The target was a protein phosphatase from Mycobacteriaceae, possibly a single domain of it.

Target sequence: MTQFTVRAFTDVGLLRKRNEDAVLVAGWQCQSHDGSLVTMDFAPEPPFVCAVADGMGGHVGGDLASRVALTVIAQVSPGWSNADDVSASLEVVNEHVRAVGAGNDLGGLGTTVAGLCFLSDELLVFNVGDSRIYSITPGPVRQISIDDSVFDSAGRPTNVITQSLGQPGPVRPHVLSLPLLPGTYLLCSDGVSGMMSFDELTEAAAQPDLNGCAARIIETTRANGAEDNFSFLIVDVARSDDS

Starting minibinder sequence: MVYFRMRRVISKEKFQKIKKYLGIPDDDDEDFLFFTKDQYKEFLKLVVDAGVSPDDNLKVQLDKIAKYIK

The predicted pose of the binder on its target:
Amino acid sequence: MTQFTVRAFTDVGLLRKRNEDAVLVAGWQCQSHDGSLVTMDFAPEPPFVCAVADGMGGHVGGDLASRVALTVIAQVSPGWSNADDVSASLEVVNEHVRAVGAGNDLGGLGTTVAGLCFLSDELLVFNVGDSRIYSITPGPVRQISIDDSVFDSAGRPTNVITQSLGQPGPVRPHVLSLPLLPGTYLLCSDGVSGMMSFDELTEAAAQPDLNGCAARIIETTRANGAEDNFSFLIVDVARSDDS
Amino acid sequence: MVYFRMRRVISKEKFQKIKKYLGIPDDDDEDFLFFTKDQYKEFLKLVVDAGVSPDDNLKVQLDKIAKYIK
């Protein structure tokens, strides 16, 4: 049996007026402007799906884009059984976000997504845009998502993204299949990764428990200015041997 | 069997109201709601039926649900 321990957080940050980030955990969504740490534990039948979305399109429509994207994912993801299901579903999400933008005269409406789909013995890592997913334990912190960013001459990502859900043409989602192993993952919007150095993120990951990790991420992001909406999910995966 | 647990962020009175509605028995841990799979599905349906917005944080979502149920 696979068990998931989750910490969820979304916050408008210190400078913005609206939260255009959204989080999804097993059908539950949140896009609140005042962050509080949500504690969740699950022992579900597969699939177990969680995601972070970072909306864009000026402050008028970005919150709608991320909300629509995660709503569609919540509706279709119970049927996911493989990487092709995830890829096909993300094109459906792209079309829904695009259609909502057109219907509301909000050209340029879009959102990122970074998500995990836990199957029986397989983990699917999916993303479109520059929201990120890290493996944080066991072992060193490493990014397992693929940034859709324009990179500068030093190889660093800029704030310009190369694809998003809601774009005019088809999306090419990144979907990576990994073995399902015990460990801890961090999903976050760029309001976290843009405000935390790799060393600071490593220090947060080294905290003795998930509450400590979450508190360190929140404290560090705020201490460094919290200039954007910031959101994250921490997901700990444990497997029990019962047969 | 616990499918999902959620930390209590509203008054005990409101938590008890939600527990009763969903058929969740009292337990030793008053700081969490504990759901079976079917109870969690009903809870997600309540989120929609109570007019909860994703803009609502968890406390506000649970307050709206508590006001919605009889």
């Amino acid at each position: 049996m696979t068990q998931f321990t989750v910490r969820a957080f979304t916050d408008v940050g210190l400078l913005r007026k609206r939260n255009e980030d959204a989080v999804l955990v097993a059908g539950w969504q949140c896009q609140s402007h005042d962050g509080s740490l949500v504690t969740m534990d699950f022992a579900p039948e597969p699939p177990f799906v969680c995601a972070v979305a970072d909306g864009m399109g000026g402050h008028v429509g970005g919150d709608l884009a991320s909300r629509v994207a995660l709503t569609v994912i919540a509706q279709v993801s119970p049927g996911w059984s493989n990487a092709d299901d995830v890829s096909a579903s993300l094109e459906v999400v792209n079309e829904h976000v695009r259609a909502v933008g057109a219907g509301n005269d909000l050209g340029g409406l879009g959102t990122t997504v970074a998500g995990l789909c836990f199957l029986s013995d397989e983990l699917l890592v999916f993303n479109v845009g520059d929201s990120r997913i890290y493996s944080i334990t066991p072992g060193p912190v490493r990014q397992i998502s693929i940034d859709d960013s324009v990179f500068d001459s030093a190889g660093r990502p800029t704030n310009v993204i190369t694809q998003s859900l809601g774009q005019p043409g088809p999306v090419r989602p990144h979907v990576l299949s990994l073995p399902l192993l015990p460990g801890t993952y961090l999903l976050c919007s760029d309001g976290v990764s843009g405000m935390m150095s790799f060393d600071e993120l490593t220090e947060a990951a080294a905290q003795p428990d998930l509450n400590g990790c979450a508190a360190r991420i929140i404290e560090t992001t705020r201490a460094n200015g919290a200039e954007d909406n910031f959101s994250f999910l921490i997901v700990d995966v444990a497997r029990s041997d019962d047969s | 069997m616990v499918y999902f647990r959620m930390r209590r962020v509203i008054s005990k009175e409101k938590f008890q109201k939600i527990k009763k509605y969903l058929g969740i028995p009292d337990d030793d841990d008053e700081d969490f709601l504990f759901f079976t799979k079917d109870q969690y599905k009903e809870f997600l349906k309540l989120v929609v039926d109570a007019g909860v917005s994703p803009d609502d944080n968890l406390k506000v979502q649970l307050d709206k649900i508590a006001k919605y149920i009889k």

All structures here were predicted, and each mutation's effect on binding was computed from them rather than measured.

## Candidate 1: position 6

The mutation M6->R, in the binder's first strand, made binding less likely in the model than for the starting design. M6 had only grazed target T39, and with arginine the binder could not be placed reliably. The position may suit an uncharged side chain better. The starting design remained the current lead.

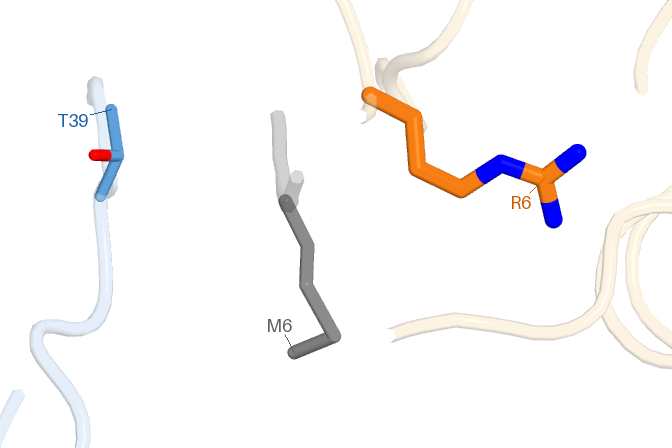
M6->R overlaid on the earlier pose near target T39, with the old side chain in gray, the new one in orange and the target in blue. Dashes in these pictures mark polar contacts in a single prediction; the text goes by what most predictions agree on, which may be fewer bonds.

## Candidate 2: position 43

With F43->W in its second helix, the binder was predicted to be less likely to bind than the current lead. F43 had made no consistent contact with the target, and the candidate had no dependable pose. The contacts did not explain the loss, though the larger ring may have crowded the binder's own fold.

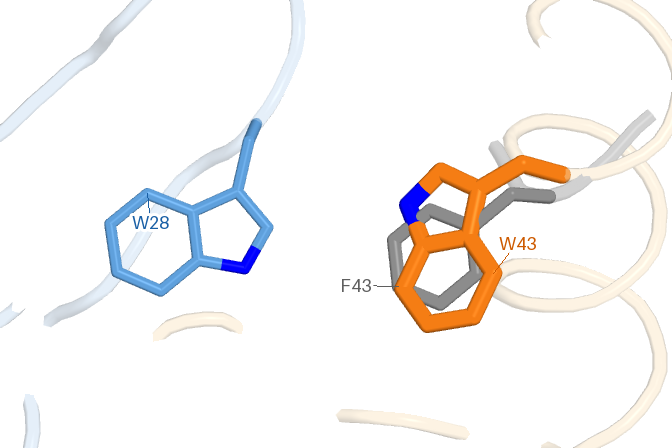
F43->W overlaid on the earlier pose, with target W28.

## Candidate 3: positions 5 and 55

R5->H in the first strand and D55->E in a loop together lowered the modelled likelihood of binding. Binder R5 had held target D41 through a backbone hydrogen bond, packing and a salt bridge, whereas D55 had merely brushed target Q31, S32, H33 and R67. No reliable complex emerged. Histidine, shorter and mostly neutral, would probably weaken the salt bridge, but the two mutations were not separated.

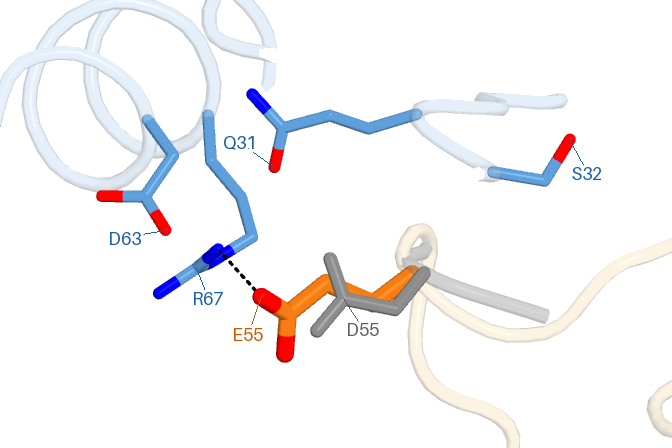
D55->E beside target Q31, S32, D63 and R67.

## Candidate 4: positions 32 and 40

This candidate combined F32->N in the second strand with Y40->I in the second helix and was less likely to bind, by the model. Binder F32 had scarcely reached target T39, but Y40 had hydrogen-bonded to the backbone of target A26 and rested against A26 and F42. The new placement was uncertain. An isoleucine side chain cannot form that hydrogen bond, although losing the F32 ring may also have mattered.

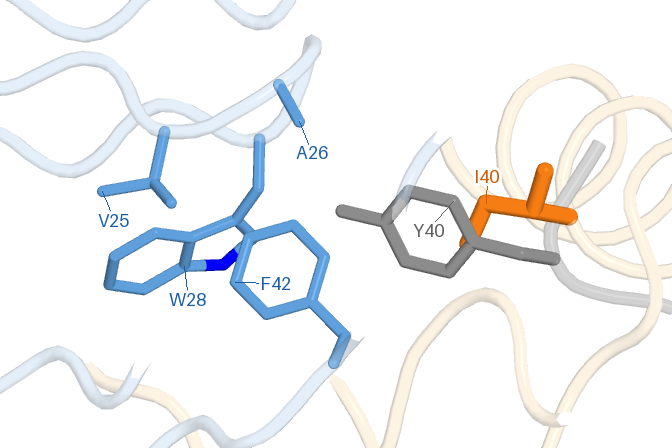
Y40->I among target V25, A26, W28 and F42.

## Candidate 5: position 4

F4->Y, in the first strand, made the design more likely to bind in the model. Phenylalanine had lain against target M40 and F42; tyrosine lay against F42 and P44, while binder Y40 lost its contact with F42. The mutation preserved an aromatic ring on this nonpolar patch, but the exchange of contacts did not reveal why the added hydroxyl helped. This candidate became the current lead.

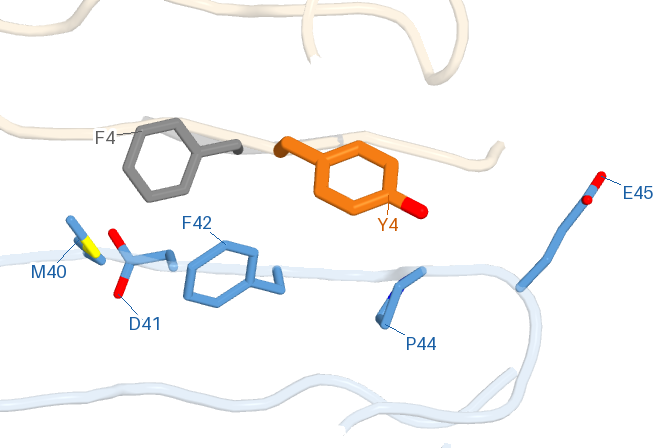
F4->Y beside target M40, D41, F42, P44 and E45.

## Candidate 6: positions 55 and 67

The loop mutation D55->K came with K67->E in the third helix, and the model judged the result far more likely to bind. In the current lead, binder D55 had formed a salt bridge with target R67. Lysine paired with target D63 instead, despite lying near the positive R67, and binder P54 gained packing against target Q29 and C30.

Binder position 67 had no lasting target contact before or after. A better-seated loop was thus a plausible explanation, though neither mutation was tested alone. Both were carried forward in the new current lead.

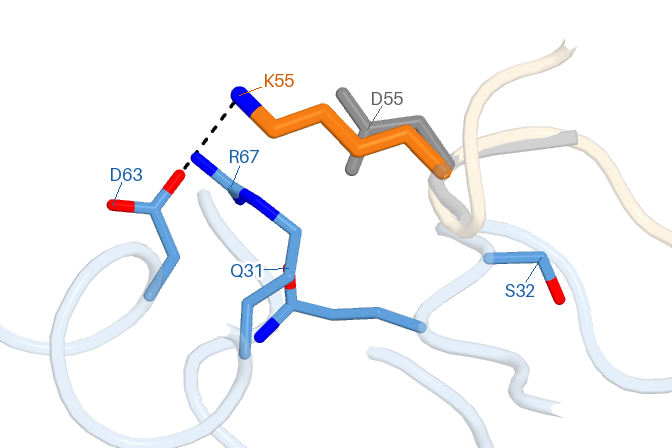
D55->K with target Q31, S32, D63 and R67.

## Candidate 7: position 48

After V48->E in the second helix, predicted binding became far less likely. Neither valine nor glutamate engaged the target consistently, so the contacts offered no explanation. If valine helped pack the binder's interior, a charge there could have disturbed the fold that presented the interface. The current lead kept V48.

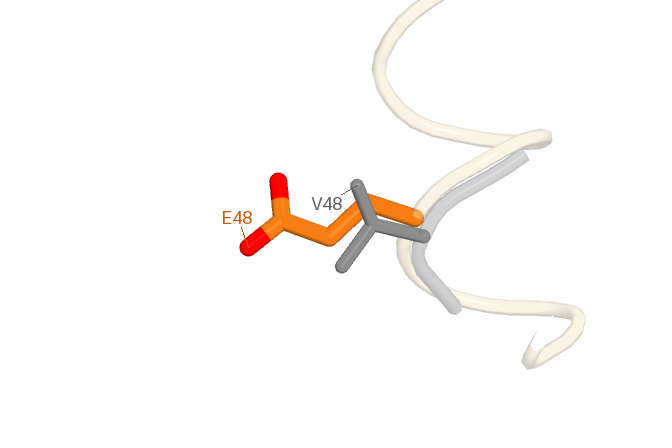
V48->E, with no target residue near enough to be drawn.

## Candidate 8: position 40

Y40->R, in the second helix, left the binder far less likely to bind, according to the model. Tyrosine had packed against target A26 and hydrogen-bonded to its backbone; the arginine candidate found no convincing placement. Arginine can donate hydrogen bonds, but it is flexible and charged. As with the earlier isoleucine, it may have lacked the useful combination of a flat ring and a well-placed hydroxyl.

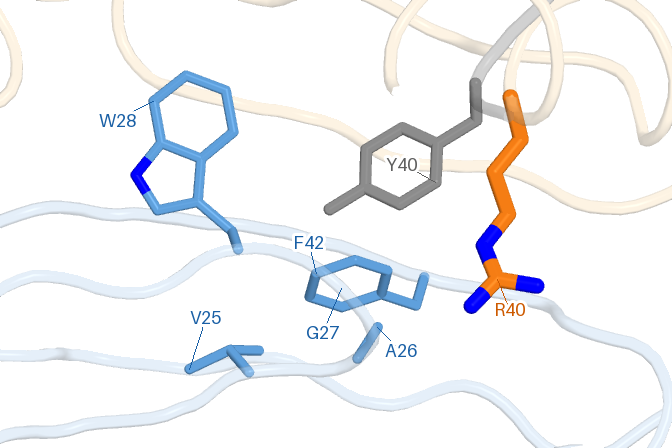
Y40->R among target V25, A26, G27, W28 and F42.

## Candidate 9: position 57

The model rated the loop mutant N57->I far less likely to bind than the current lead. Binder N57, hydrogen-bonded to target D34 in the starting design, by now only skimmed target C30, S32, D34 and S36. With isoleucine the pose was unresolved. A branched hydrocarbon probably fitted poorly in these largely polar surroundings, or restricted a backbone shape that asparagine allowed.

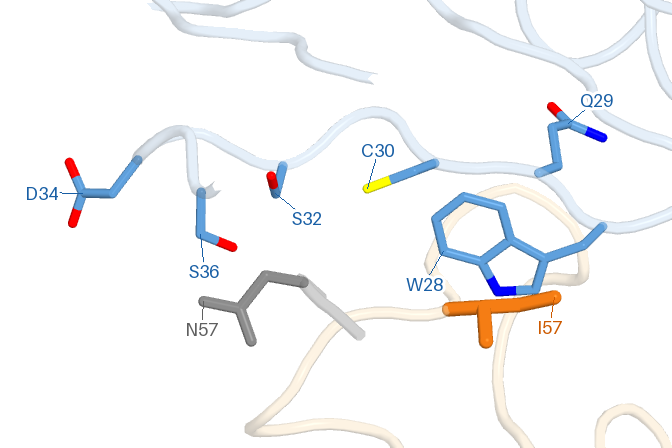
N57->I overlaid on the earlier pose, near target C30, S32, D34 and S36.

## Candidate 10: positions 7 and 54

Pairing R7->A in the first strand with P54->Q in the loop made binding far less likely in the prediction. Binder R7 had packed against target T39 and shared a backbone hydrogen bond with it. P54 had nestled against target Q29, C30 and R67 while bonding, backbone to backbone, with Q31.

The candidate could not be positioned with confidence. Alanine offers less packing surface than arginine, and glutamine lacks proline's rigidity, so either mutation could have loosened its segment.

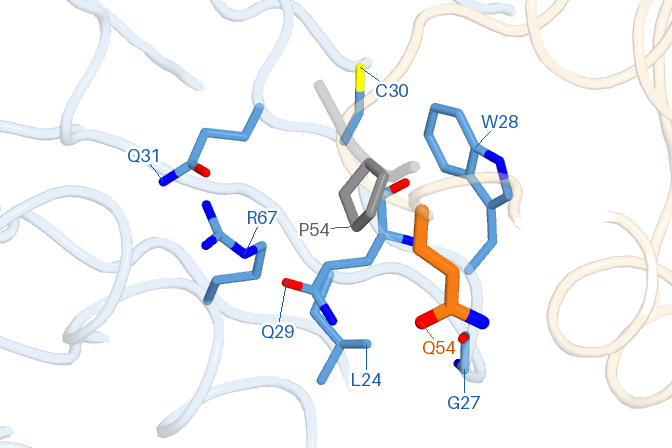
P54->Q overlaid on the earlier pose, near target Q29, C30, Q31 and R67.

## Candidate 11: position 55

Reversing a loop charge with K55->E reduced the computed likelihood of binding. The lysine's salt bridge with target D63 gave way to two neighbouring negative charges, and glutamate did not recover the bridge to target R67 that aspartate had once made. This single mutation suggested that a long side chain here needed to complement D63. The current lead retained K55.

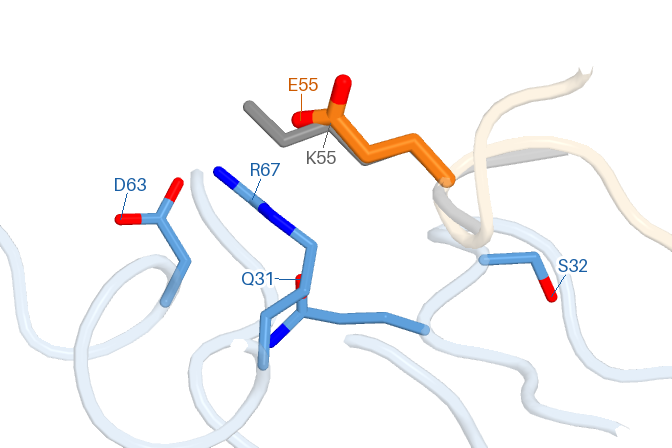
K55->E beside target Q31, S32, D63 and R67.

## Candidate 12: positions 3 and 61

Carrying Y3->F in the first strand and Q61->L in the third helix, this candidate was far less likely to bind, by the model. Binder Y3 had lain along target D41, F42 and A43, with a backbone hydrogen bond to A43. Q61 had packed against target W28 and hydrogen-bonded to both W28 and the Q29 backbone.

No trustworthy pose resulted. Phenylalanine could in principle preserve the Y3 contacts, whereas leucine has no amide for hydrogen bonding, making Q61->L the likelier, though unproven, cause.

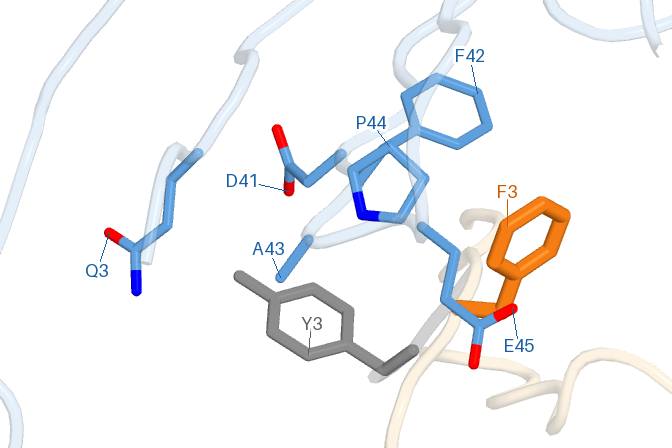
Y3->F overlaid on the earlier pose, near target D41, F42, A43 and P44.

## Candidate 13: position 57

With N57->L in the loop, the modelled chance of binding fell far below that of the current lead. Asparagine's light contacts with target C30, S32, D34 and S36 were replaced by an ill-defined complex. Because leucine and isoleucine both fared badly, loss of the small polar amide seemed a better explanation than the position of the branch.

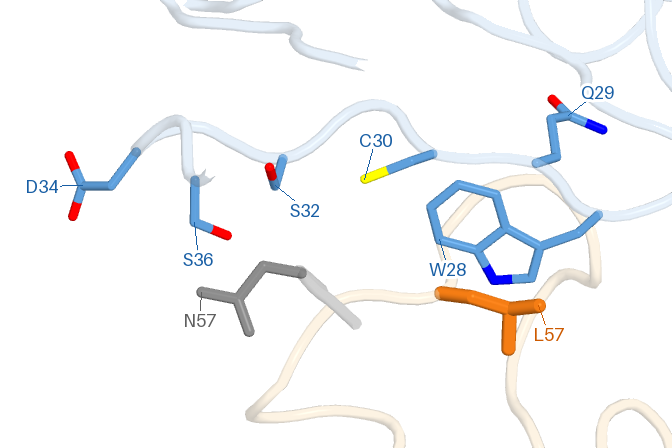
N57->L overlaid on the earlier pose, beside target C30, S32, D34 and S36.

## Candidate 14: position 34

F34->T, in the second strand, raised the predicted likelihood of binding. Neither residue made a persistent contact with the target, leaving the gain unexplained by the interface. Threonine is well suited to strands and may have helped the binder's own sheet. The candidate became the current lead.

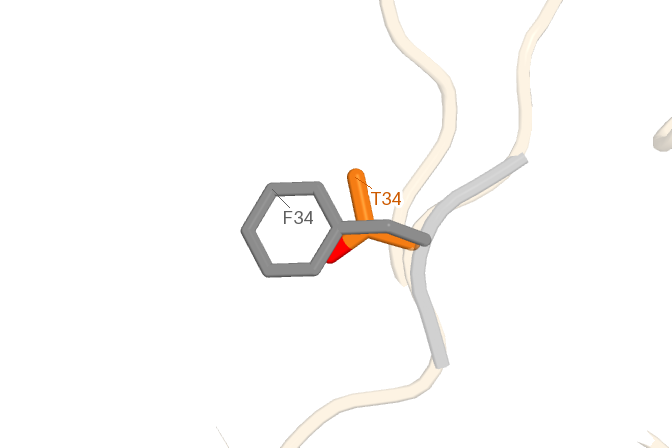
F34->T, with no target residue close enough to be shown.

## Candidate 15: positions 2 and 57

Two loop mutations, V2->L and N57->L, gave a design that the model found far less likely to bind. Binder V2 had rested against target P44 and E45, while N57 had lightly touched the target loop around D34. The new complex was too uncertain to interpret. N57->L had already been damaging alone and could account for the loss, so the effect of V2->L remained unknown.

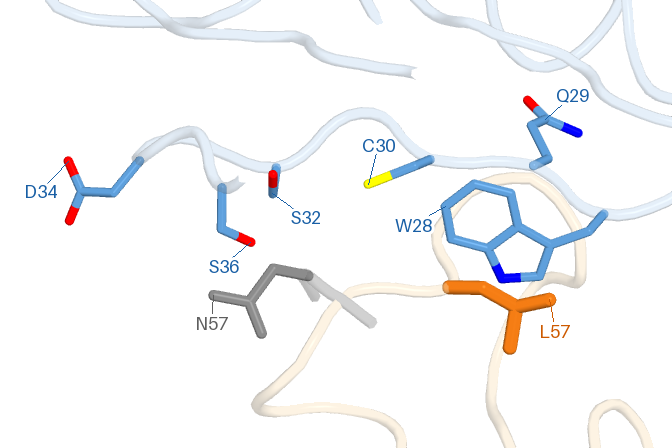
N57->L overlaid on the earlier pose, with target W28, Q29, C30, S32, D34 and S36.

## Candidate 16: position 61

Q61->H, in the third helix, made the binder far less likely to bind in the model. Glutamine's packing against target W28 and its hydrogen bonds to W28 and the Q29 backbone disappeared. The binder adopted a different pose, in which histidine just grazed target R156. Polarity alone was apparently insufficient: the site seemed to need glutamine's reach and amide geometry, which leucine also lacked.

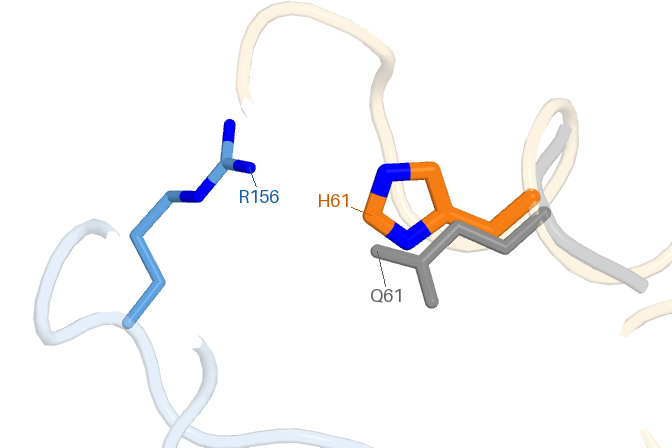
Q61->H near target R156, with the old binder overlaid on the new pose.

## Candidate 17: positions 4 and 54

When Y4->F in the first strand accompanied P54->E in the loop, predicted binding was far less likely than for the current lead. Phenylalanine kept the contacts with target F42 and P44, showing that they did not require tyrosine. Glutamate retained the backbone hydrogen bond to target Q31 and packing against R67, but lost Q29 and C30. That loss may have contributed, although Y4->F also undid an earlier gain. Neither mutation was kept.

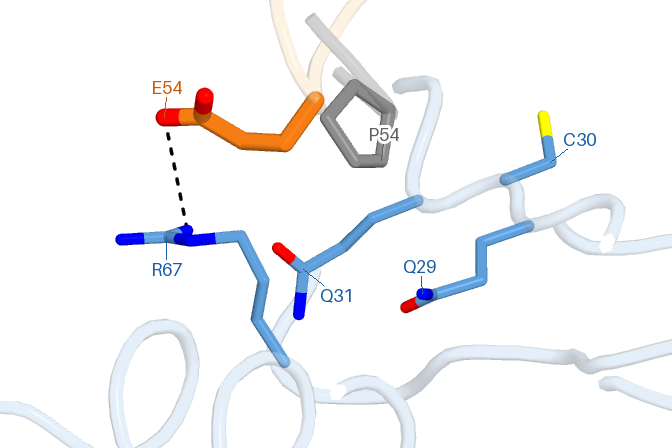
P54->E beside target Q29, C30, Q31 and R67.

## The final design and what the target favored

Candidate 14 was the best design overall, carrying F4->Y, F34->T, D55->K and K67->E. By the model, it was far more likely to bind than the starting design, and its interface was confidently predicted.

Final sequence: MVYYRMRRVISKEKFQKIKKYLGIPDDDDEDFLTFTKDQYKEFLKLVVDAGVSPKDNLKVQLDKIAEYIK

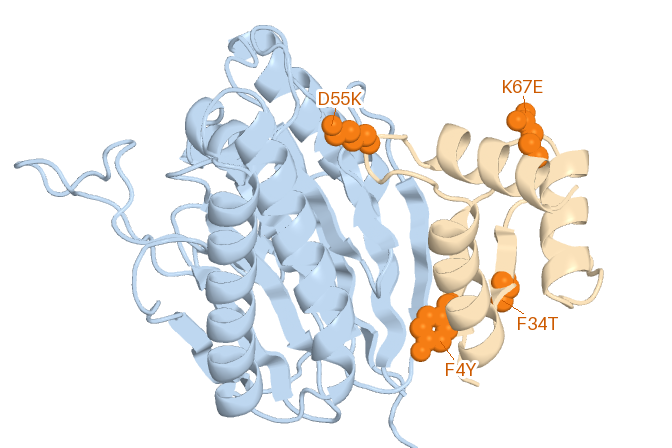
The whole final complex, with the target in pale blue, the binder in pale orange and side chains that differ from the start as orange spheres.

The predictions favored a binder strand running along target T39 to A43, secured by backbone hydrogen bonds from binder Y3, R5 and R7. Along it, they favored tyrosine at position 4 against target F42 and P44, arginine at 5 opposite D41, and methionine at 6 against M40. Binder V2 and K37 met target E45 just beyond the strand, the lysine through a salt bridge.

A second set of contacts surrounded target A26 to Q31. Here the predictions favored tyrosine at binder position 40, proline at 54 and glutamine at 61, each combining close packing with hydrogen bonding to the target backbone. Binder L44 and L58 supplied nonpolar surface against target W28. In the binder's loop, they favored lysine at 55 facing target D63 and a small, polar asparagine at 57.

The predictions argued against aliphatic side chains at binder position 57, glutamate at 48 or 55, arginine at 6 or 40, and histidine at 61. Positions without consistent target contacts also counted: the model preferred threonine to phenylalanine at 34, and phenylalanine to tryptophan at 43, perhaps because they shaped the fold supporting the interface.